Engineer: The target is a C40 family peptidase from Methylococcaceae.

Target sequence: MLLVGCASTPPVPEVKRYPPVVTYALSLQGAPYRWGKASPEEGFDCSGFVQHVYAQQGIRIPRTVSEMAVALPQVSKSDLHAGDLVLFNTVRNKASHVGLYIQDRKFIHAPSSRAGKVQISSLENQYWRQRFIGVRRPNGLEE

Starting binder sequence: QEEEEEEEIFLEHEMKEIVERVASRGNLEALRRIFERIFRRRDLYRRRREFLERIFNEMRRYLRERGEGREFERLLREFRRRFQ

In silico complex, binder last:
């Protein structure tokens, strides 16, 4: 009498306690990629995304990746924490891309017009791993 | 495929950096050089037209908002005529 066909339940999502900066960044997944934009209404480029996310926490950071690389405190890769900025060299000879670290070697970023949107990628991915150049930690972030 | 995807990311990020320099410092020579590289690659332009047009639309919008839209259009028109 009873329908026995149990559909596989998807794995229960893990309940994570992220710092507010990360929780807010995650809420922006899917926002459109746009050069030179830094708001949910207009879209984001990579540095505009992380700048906006930190601005919502009351923390000002530079607008461009190269300024972030120079101005923000460096952190060892072994000390990587949720909310840290991960920097990449996607163009030869300089820091040119930035994301915001979540956990488990994953980061959220606005990568390109091809991707089209804010999305999560992995530091384990060969492309990003090969281009990783460092970590920066904006001042004033509470754990 | 991986090589093409990596080439698109490299090209987009390089063009964005050039455009940012043009807007802040007026270095149109850098923009001209990247156009020469793109338009000489007829296989790239033909096979990746949708990608390149997305990038050109981003460049157009970005440069117009910063007072360089007229020069961008002149350069793009020059290169389209010369190589198409």
């Amino acid at each position: 009498m009873l329908l026995v066909g149990c559909a596989s339940t998807p794995p229960v999502p893990e309940v994570k306690r992220y710092p507010p900066v990360v929780t807010y960044a995650l809420s922006l997944q899917g926002a459109p990629y746009r050069w030179g934009k830094a708001s949910p209404e207009e879209g984001f480029d990579c540095s505009g995304f992380v700048q906006h996310v930190y601005a919502q926490q009351g923390i000002r950071i530079p607008r461009t990746v190269s300024e972030m690389a120079v101005a923000l405190p460096q952190v060892s890769k072994s000390d990587l924490h949720a909310g840290d900025l991960v920097l990449f060299n996607t163009v030869r000879n300089k820091a040119s891309h930035v994301g915001l670290y979540i956990q488990d070697r994953k980061f959220i970023h606005a990568p390109s017009s091809r991707a089209g949107k804010v999305q999560i990628s992995s530091l384990e991915n060969q492309y990003w791993r090969q281009r990783f150049i460092g970590v920066r930690r904006p001042n004033g972030l509470e754990e | 495929q991986e090589e093409e995807e990596e080439e698109e990311i490299f090209l987009e990020h390089e063009m964005k950096e050039i455009v940012e320099r043009v807007a802040s410092r007026g270095n149109l020579e850098a923009l001209r050089r990247i156009f020469e590289r793109i338009f000489r690659r007829r296989d790239l332009y033909r096979r990746r037209r949708e990608f390149l047009e997305r990038i050109f639309n981003e460049m157009r919008r970005y440069l117009r908002e910063r007072g360089e839209g007229r020069e961008f259009e002149r350069l793009l028109r020059e290169f389209r005529r010369r190589f198409q």

Analyst: Every structure and outcome here is a computer prediction, with nothing measured in a lab.

Engineer: What does Glu6Leu do in the binder's first helix?

Analyst: It ranks worse than the starting design. Leucine rests against the target's Tyr127, as glutamate does. Elsewhere, binder Phe10 shifts from target Val91 to Thr90, and binder Glu5 gains a salt bridge to Arg114. Binder Glu58 loses its bridge to Arg34, which may contribute to the drop.

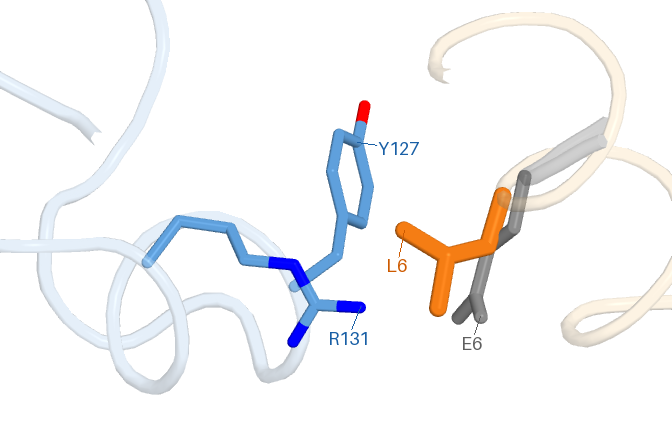
Glu6Leu, with the old side chain in gray, the new one in orange, and target Tyr127 and Arg131 in blue. These views use one predicted model apiece and draw its polar contacts as dashes; the text follows the consensus of the predictions, so the two can differ.

Engineer: And Glu65Met, in the third helix?

Analyst: The modelled interaction gets weaker. Glutamate forms a salt bridge with the target's Lys37, whereas neutral methionine only grazes it. Losing the charge pair is the likely cost.

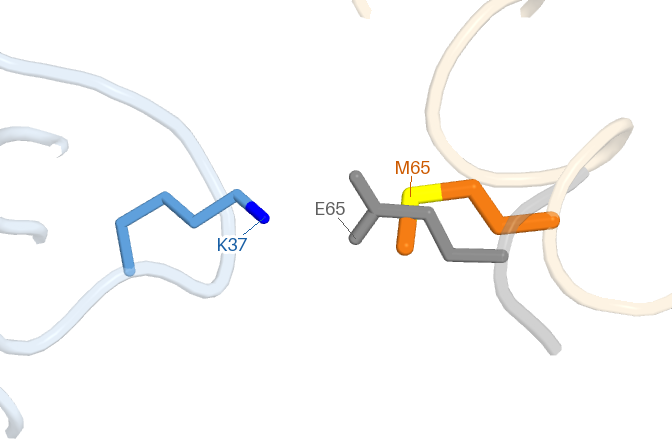
Glu65Met beside target Lys37.

Engineer: What about Ile34Ala, in the second helix?

Analyst: This mutant ranks better and becomes the baseline. Neither isoleucine nor the smaller alanine keeps a consistent contact with the target, so the contacts don't explain the gain.

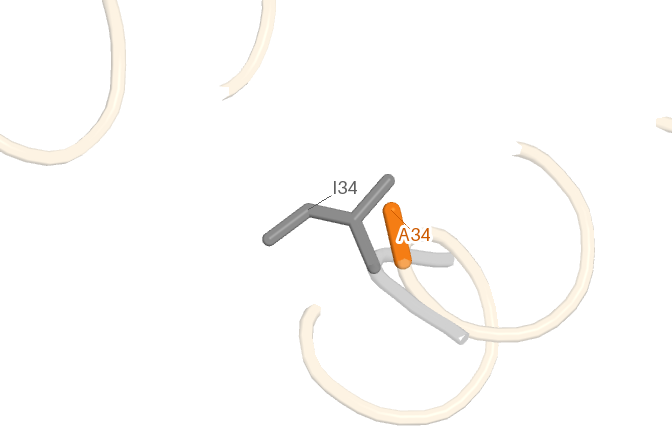
Ile34Ala, with no target residue near enough to be drawn.

Engineer: How does Glu17Phe fare in the first helix?

Analyst: The ranking is essentially unchanged, and Glu17 stays. A salt bridge to the target's Lys94 gives way to an aromatic ring lying against the same lysine, so the packing may roughly compensate for the lost attraction.

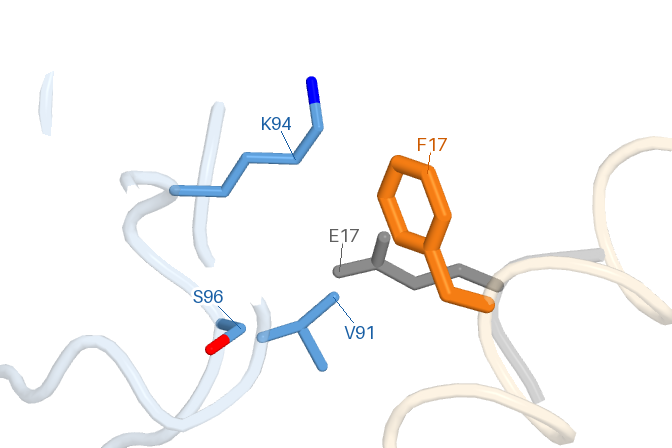
Glu17Phe with target Val91, Lys94 and Ser96.

Engineer: And its neighbor, Lys16Trp?

Analyst: That is computed to be highly unfavorable. Lysine lies against the target's Trp35 and pairs its positive tip with Asp45. Tryptophan cannot be placed reliably, perhaps because it is both bulky and unable to form that salt bridge.

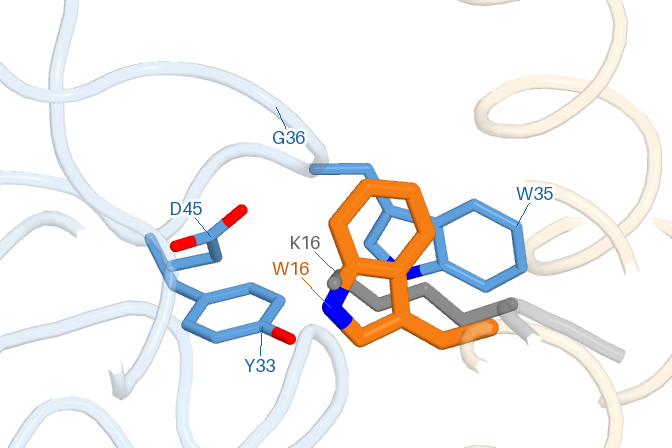
Lys16Trp with target Tyr33, Trp35, Gly36 and Asp45.

Engineer: What happens with His13Asn, a turn earlier?

Analyst: The modelled interaction gets much weaker. Histidine fits against the target's Thr90 and His97, hydrogen bonding to Thr90 and the backbone of Pro111. Asparagine keeps the Thr90 bond and touches Val91, but loses His97 and Pro111. The ring's reach and shape seem to matter more than a new salt bridge between binder Glu14 and target Arg92.

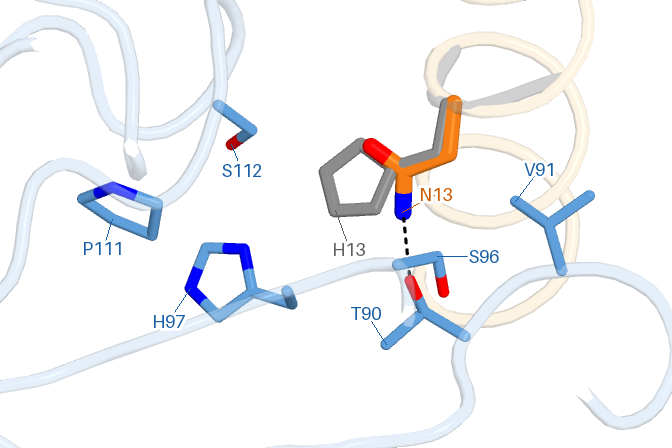
His13Asn among target Thr90, Val91, His97 and Pro111.

Engineer: How about Arg61Trp, in the third helix?

Analyst: It ranks far worse. Although arginine sits near the target's positive Arg34 and Lys37, it leans on Arg34 and hydrogen bonds to the backbone of Trp35. Tryptophan holds no lasting contact, which suggests that arginine's interactions outweigh the repulsion.

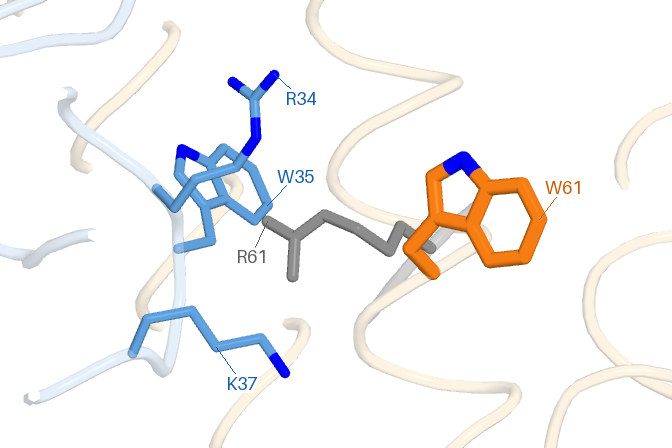
Arg61Trp with target Arg34, Trp35 and Lys37.

Engineer: What does Glu65Arg do?

Analyst: It is computed to be unfavorable. The salt bridge to the target's Lys37 is replaced by two neighboring positive charges. As with methionine, the missing negative charge is a plausible cause.

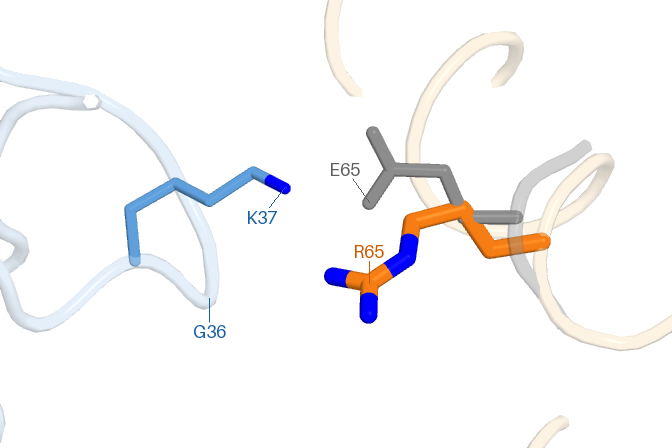
Glu65Arg near target Gly36 and Lys37.

Engineer: And Glu12Val, back in the first helix?

Analyst: This mutant ranks far below the baseline. Glutamate nestles against the target's Trp35, Ser112 and Ser113, hydrogen bonding to Trp35 and to both the side chain and backbone of Ser113. Valine's short, nonpolar side chain cannot make those bonds, which may be why its predicted position is uncertain.

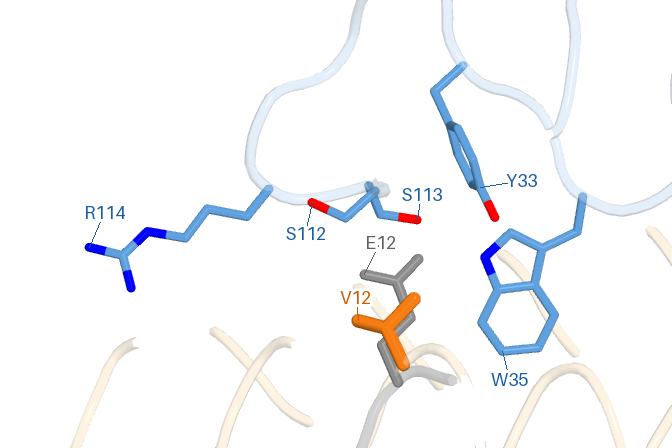
Glu12Val with target Trp35, Ser112 and Ser113.

Engineer: What comes of Ile9Thr, in the same helix?

Analyst: The modelled interaction weakens sharply. Both side chains touch the target's Tyr127, so the contacts alone don't account for it. Smaller, more polar threonine may cover the aromatic ring less well.

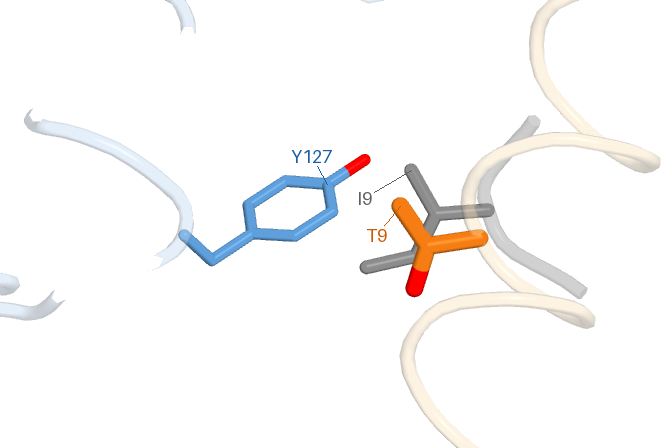
Ile9Thr against target Tyr127.

Engineer: And Ile9Leu/Glu12Gln together?

Analyst: The pair ranks far worse. Neither new residue has a dependable placement, leaving the contact with target Tyr127 and the bonds to Trp35 and Ser113 in doubt. Leucine changes the branching and glutamine removes the charge, but either substitution, or both, could be responsible.

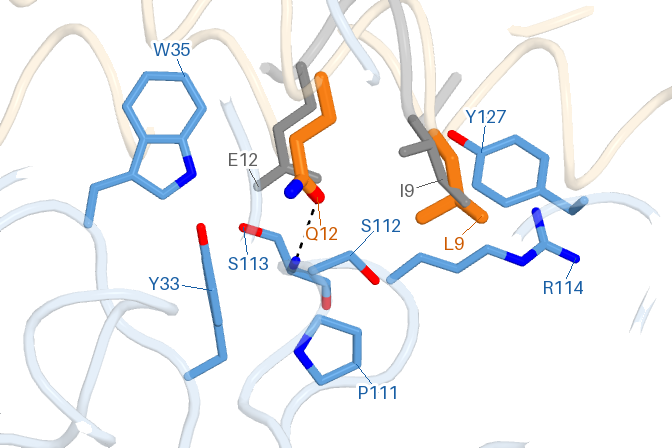
Ile9Leu/Glu12Gln with target Trp35, Ser112, Ser113 and Tyr127.

Engineer: What about Glu6Asn?

Analyst: The modelled interaction gets stronger, and Asn6 joins Ala34 in the baseline. In the preceding baseline, Glu6 touches the target's Tyr127 and forms a salt bridge with Arg131. Asparagine keeps only the Tyr127 contact, so no new interaction explains the gain. Given the leucine result, a compact polar residue may suit this spot.

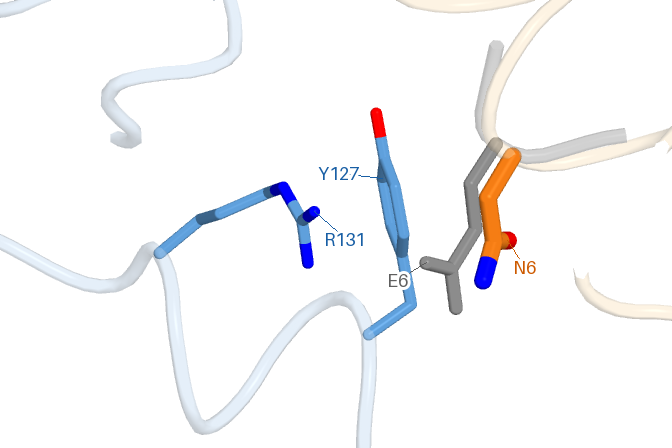
Glu6Asn beside target Tyr127 and Arg131.

Engineer: How does Glu65Gln compare with that baseline?

Analyst: It is computed to be very unfavorable. Glutamine is close to glutamate in shape but cannot form the salt bridge to target Lys37, and its placement is uncertain. All three replacements here point to a need for negative charge.

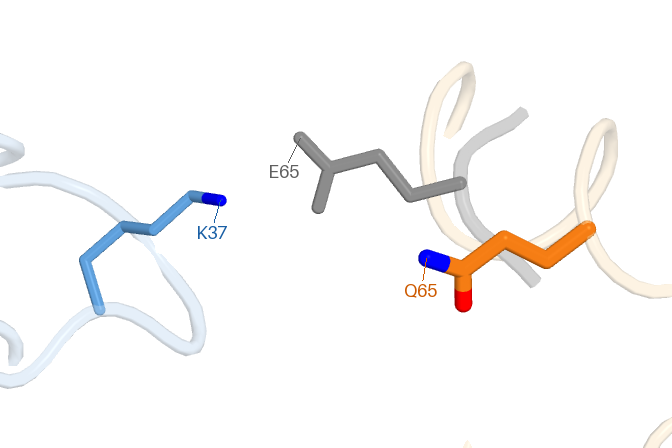
Glu65Gln laid onto the earlier design's pose, near target Lys37.

Engineer: And Glu58Leu, also in the third helix?

Analyst: The mutant ranks much worse. Glutamate sits against the target's Arg34 and Trp35, with a salt bridge to the first and a hydrogen bond to the backbone of the second. Leucine's side chain can supply neither, a likely reason the prediction fails to place it clearly.

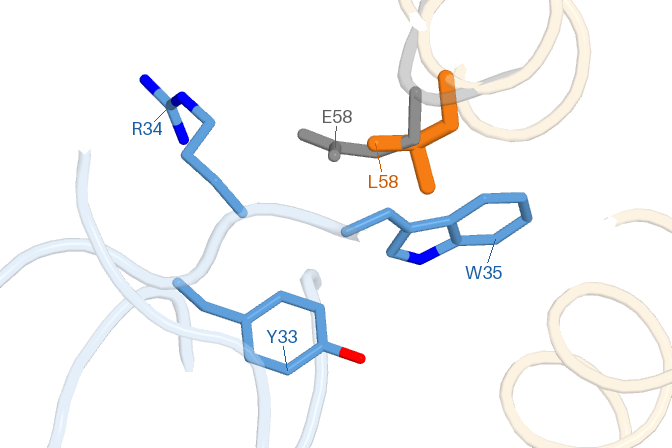
Glu58Leu laid onto the earlier design's pose, with target Tyr33, Arg34 and Trp35.

Engineer: What does Phe10Ser/Met15Leu do in the first helix?

Analyst: It is computed to be favorable, and both substitutions enter the baseline. Phenylalanine rests on the target's Val91, while serine makes hydrogen bonds with Tyr127, one involving backbone. Binder Ile9 also gains contact with target Trp128. Position 15 only brushes target Trp35 with either residue. The new bonds are a plausible explanation, but neither substitution appears alone, so the credit can't be assigned.

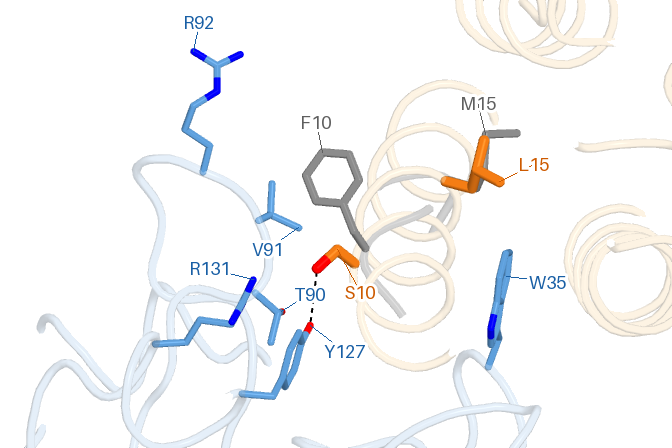
Phe10Ser/Met15Leu with target Trp35, Val91 and Tyr127.

Engineer: And Asn6Glu/Arg54Phe, across the first and third helices?

Analyst: The modelled interaction becomes far weaker. Position 6 still touches the target's Tyr127. Arg54 lies against target Ser113 and Arg114 despite the like charge, whereas phenylalanine keeps only Ser113. Binder Glu5 loses its packing and salt bridge with Arg114, and binder Ile9 loses Trp128, though binder Glu14 picks up Val91. Restoring Glu6 undoes an earlier gain, so the drop can't be pinned on phenylalanine alone.

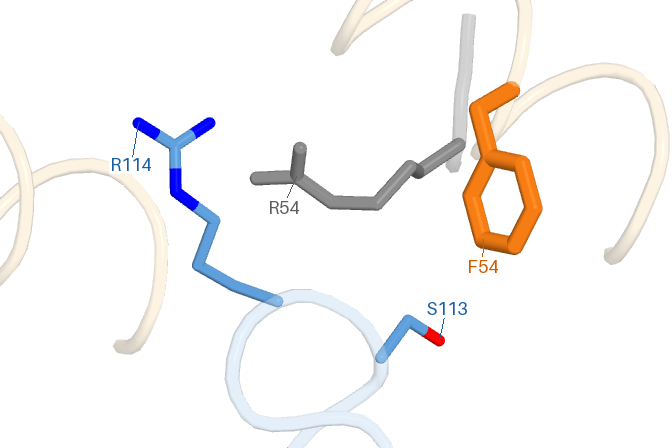
Arg54Phe with target Ser113 and Arg114.

Engineer: Which design comes out best overall?

Analyst: The one carrying Glu6Asn/Phe10Ser/Met15Leu/Ile34Ala. It ranks far better than the start, and its interface is predicted with confidence.

Final binder sequence: QEEEENEEISLEHELKEIVERVASRGNLEALRRAFERIFRRRDLYRRRREFLERIFNEMRRYLRERGEGREFERLLREFRRRFQ

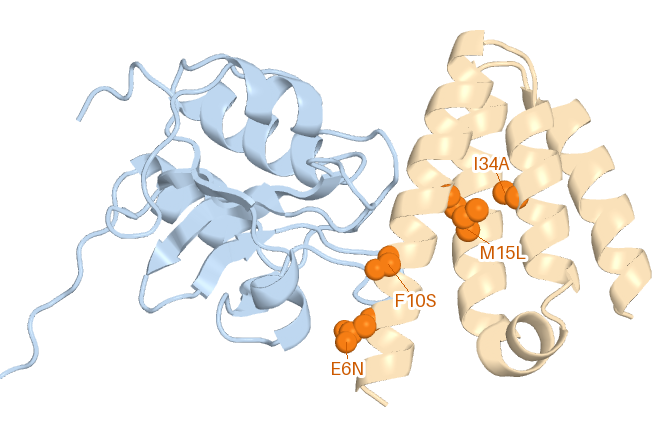
The final complex, with the target in pale blue, the binder in pale orange, and side chains that differ from the start as orange spheres.

Engineer: So what does this target want from a binder?

Analyst: The predictions favor two helices that surround the target's Trp35 and offer polar partners to the nearby loops. On the binder's first helix, that means Glu12 bonding to target Trp35 and Ser113, His13 reaching His97 and the Pro111 backbone, and Lys16 pairing with Asp45. Toward target Tyr127, they favor hydrophobic Ile9 flanked by small polar residues, Asn6 and Ser10, the latter supported only alongside Leu15.

On the third helix, they favor glutamates at 58 and 65, facing target Arg34 and Lys37, and keeping Arg61 and possibly Arg54 despite nearby positive charges. Away from the interface, alanine is preferred to isoleucine at binder position 34.

The main thing to avoid is trading charged interface residues for hydrophobic ones, which among these mutants is tolerated only at position 17. Even similar shapes can be costly in the predictions when the chemistry changes, as with threonine at 9 or glutamine at 65.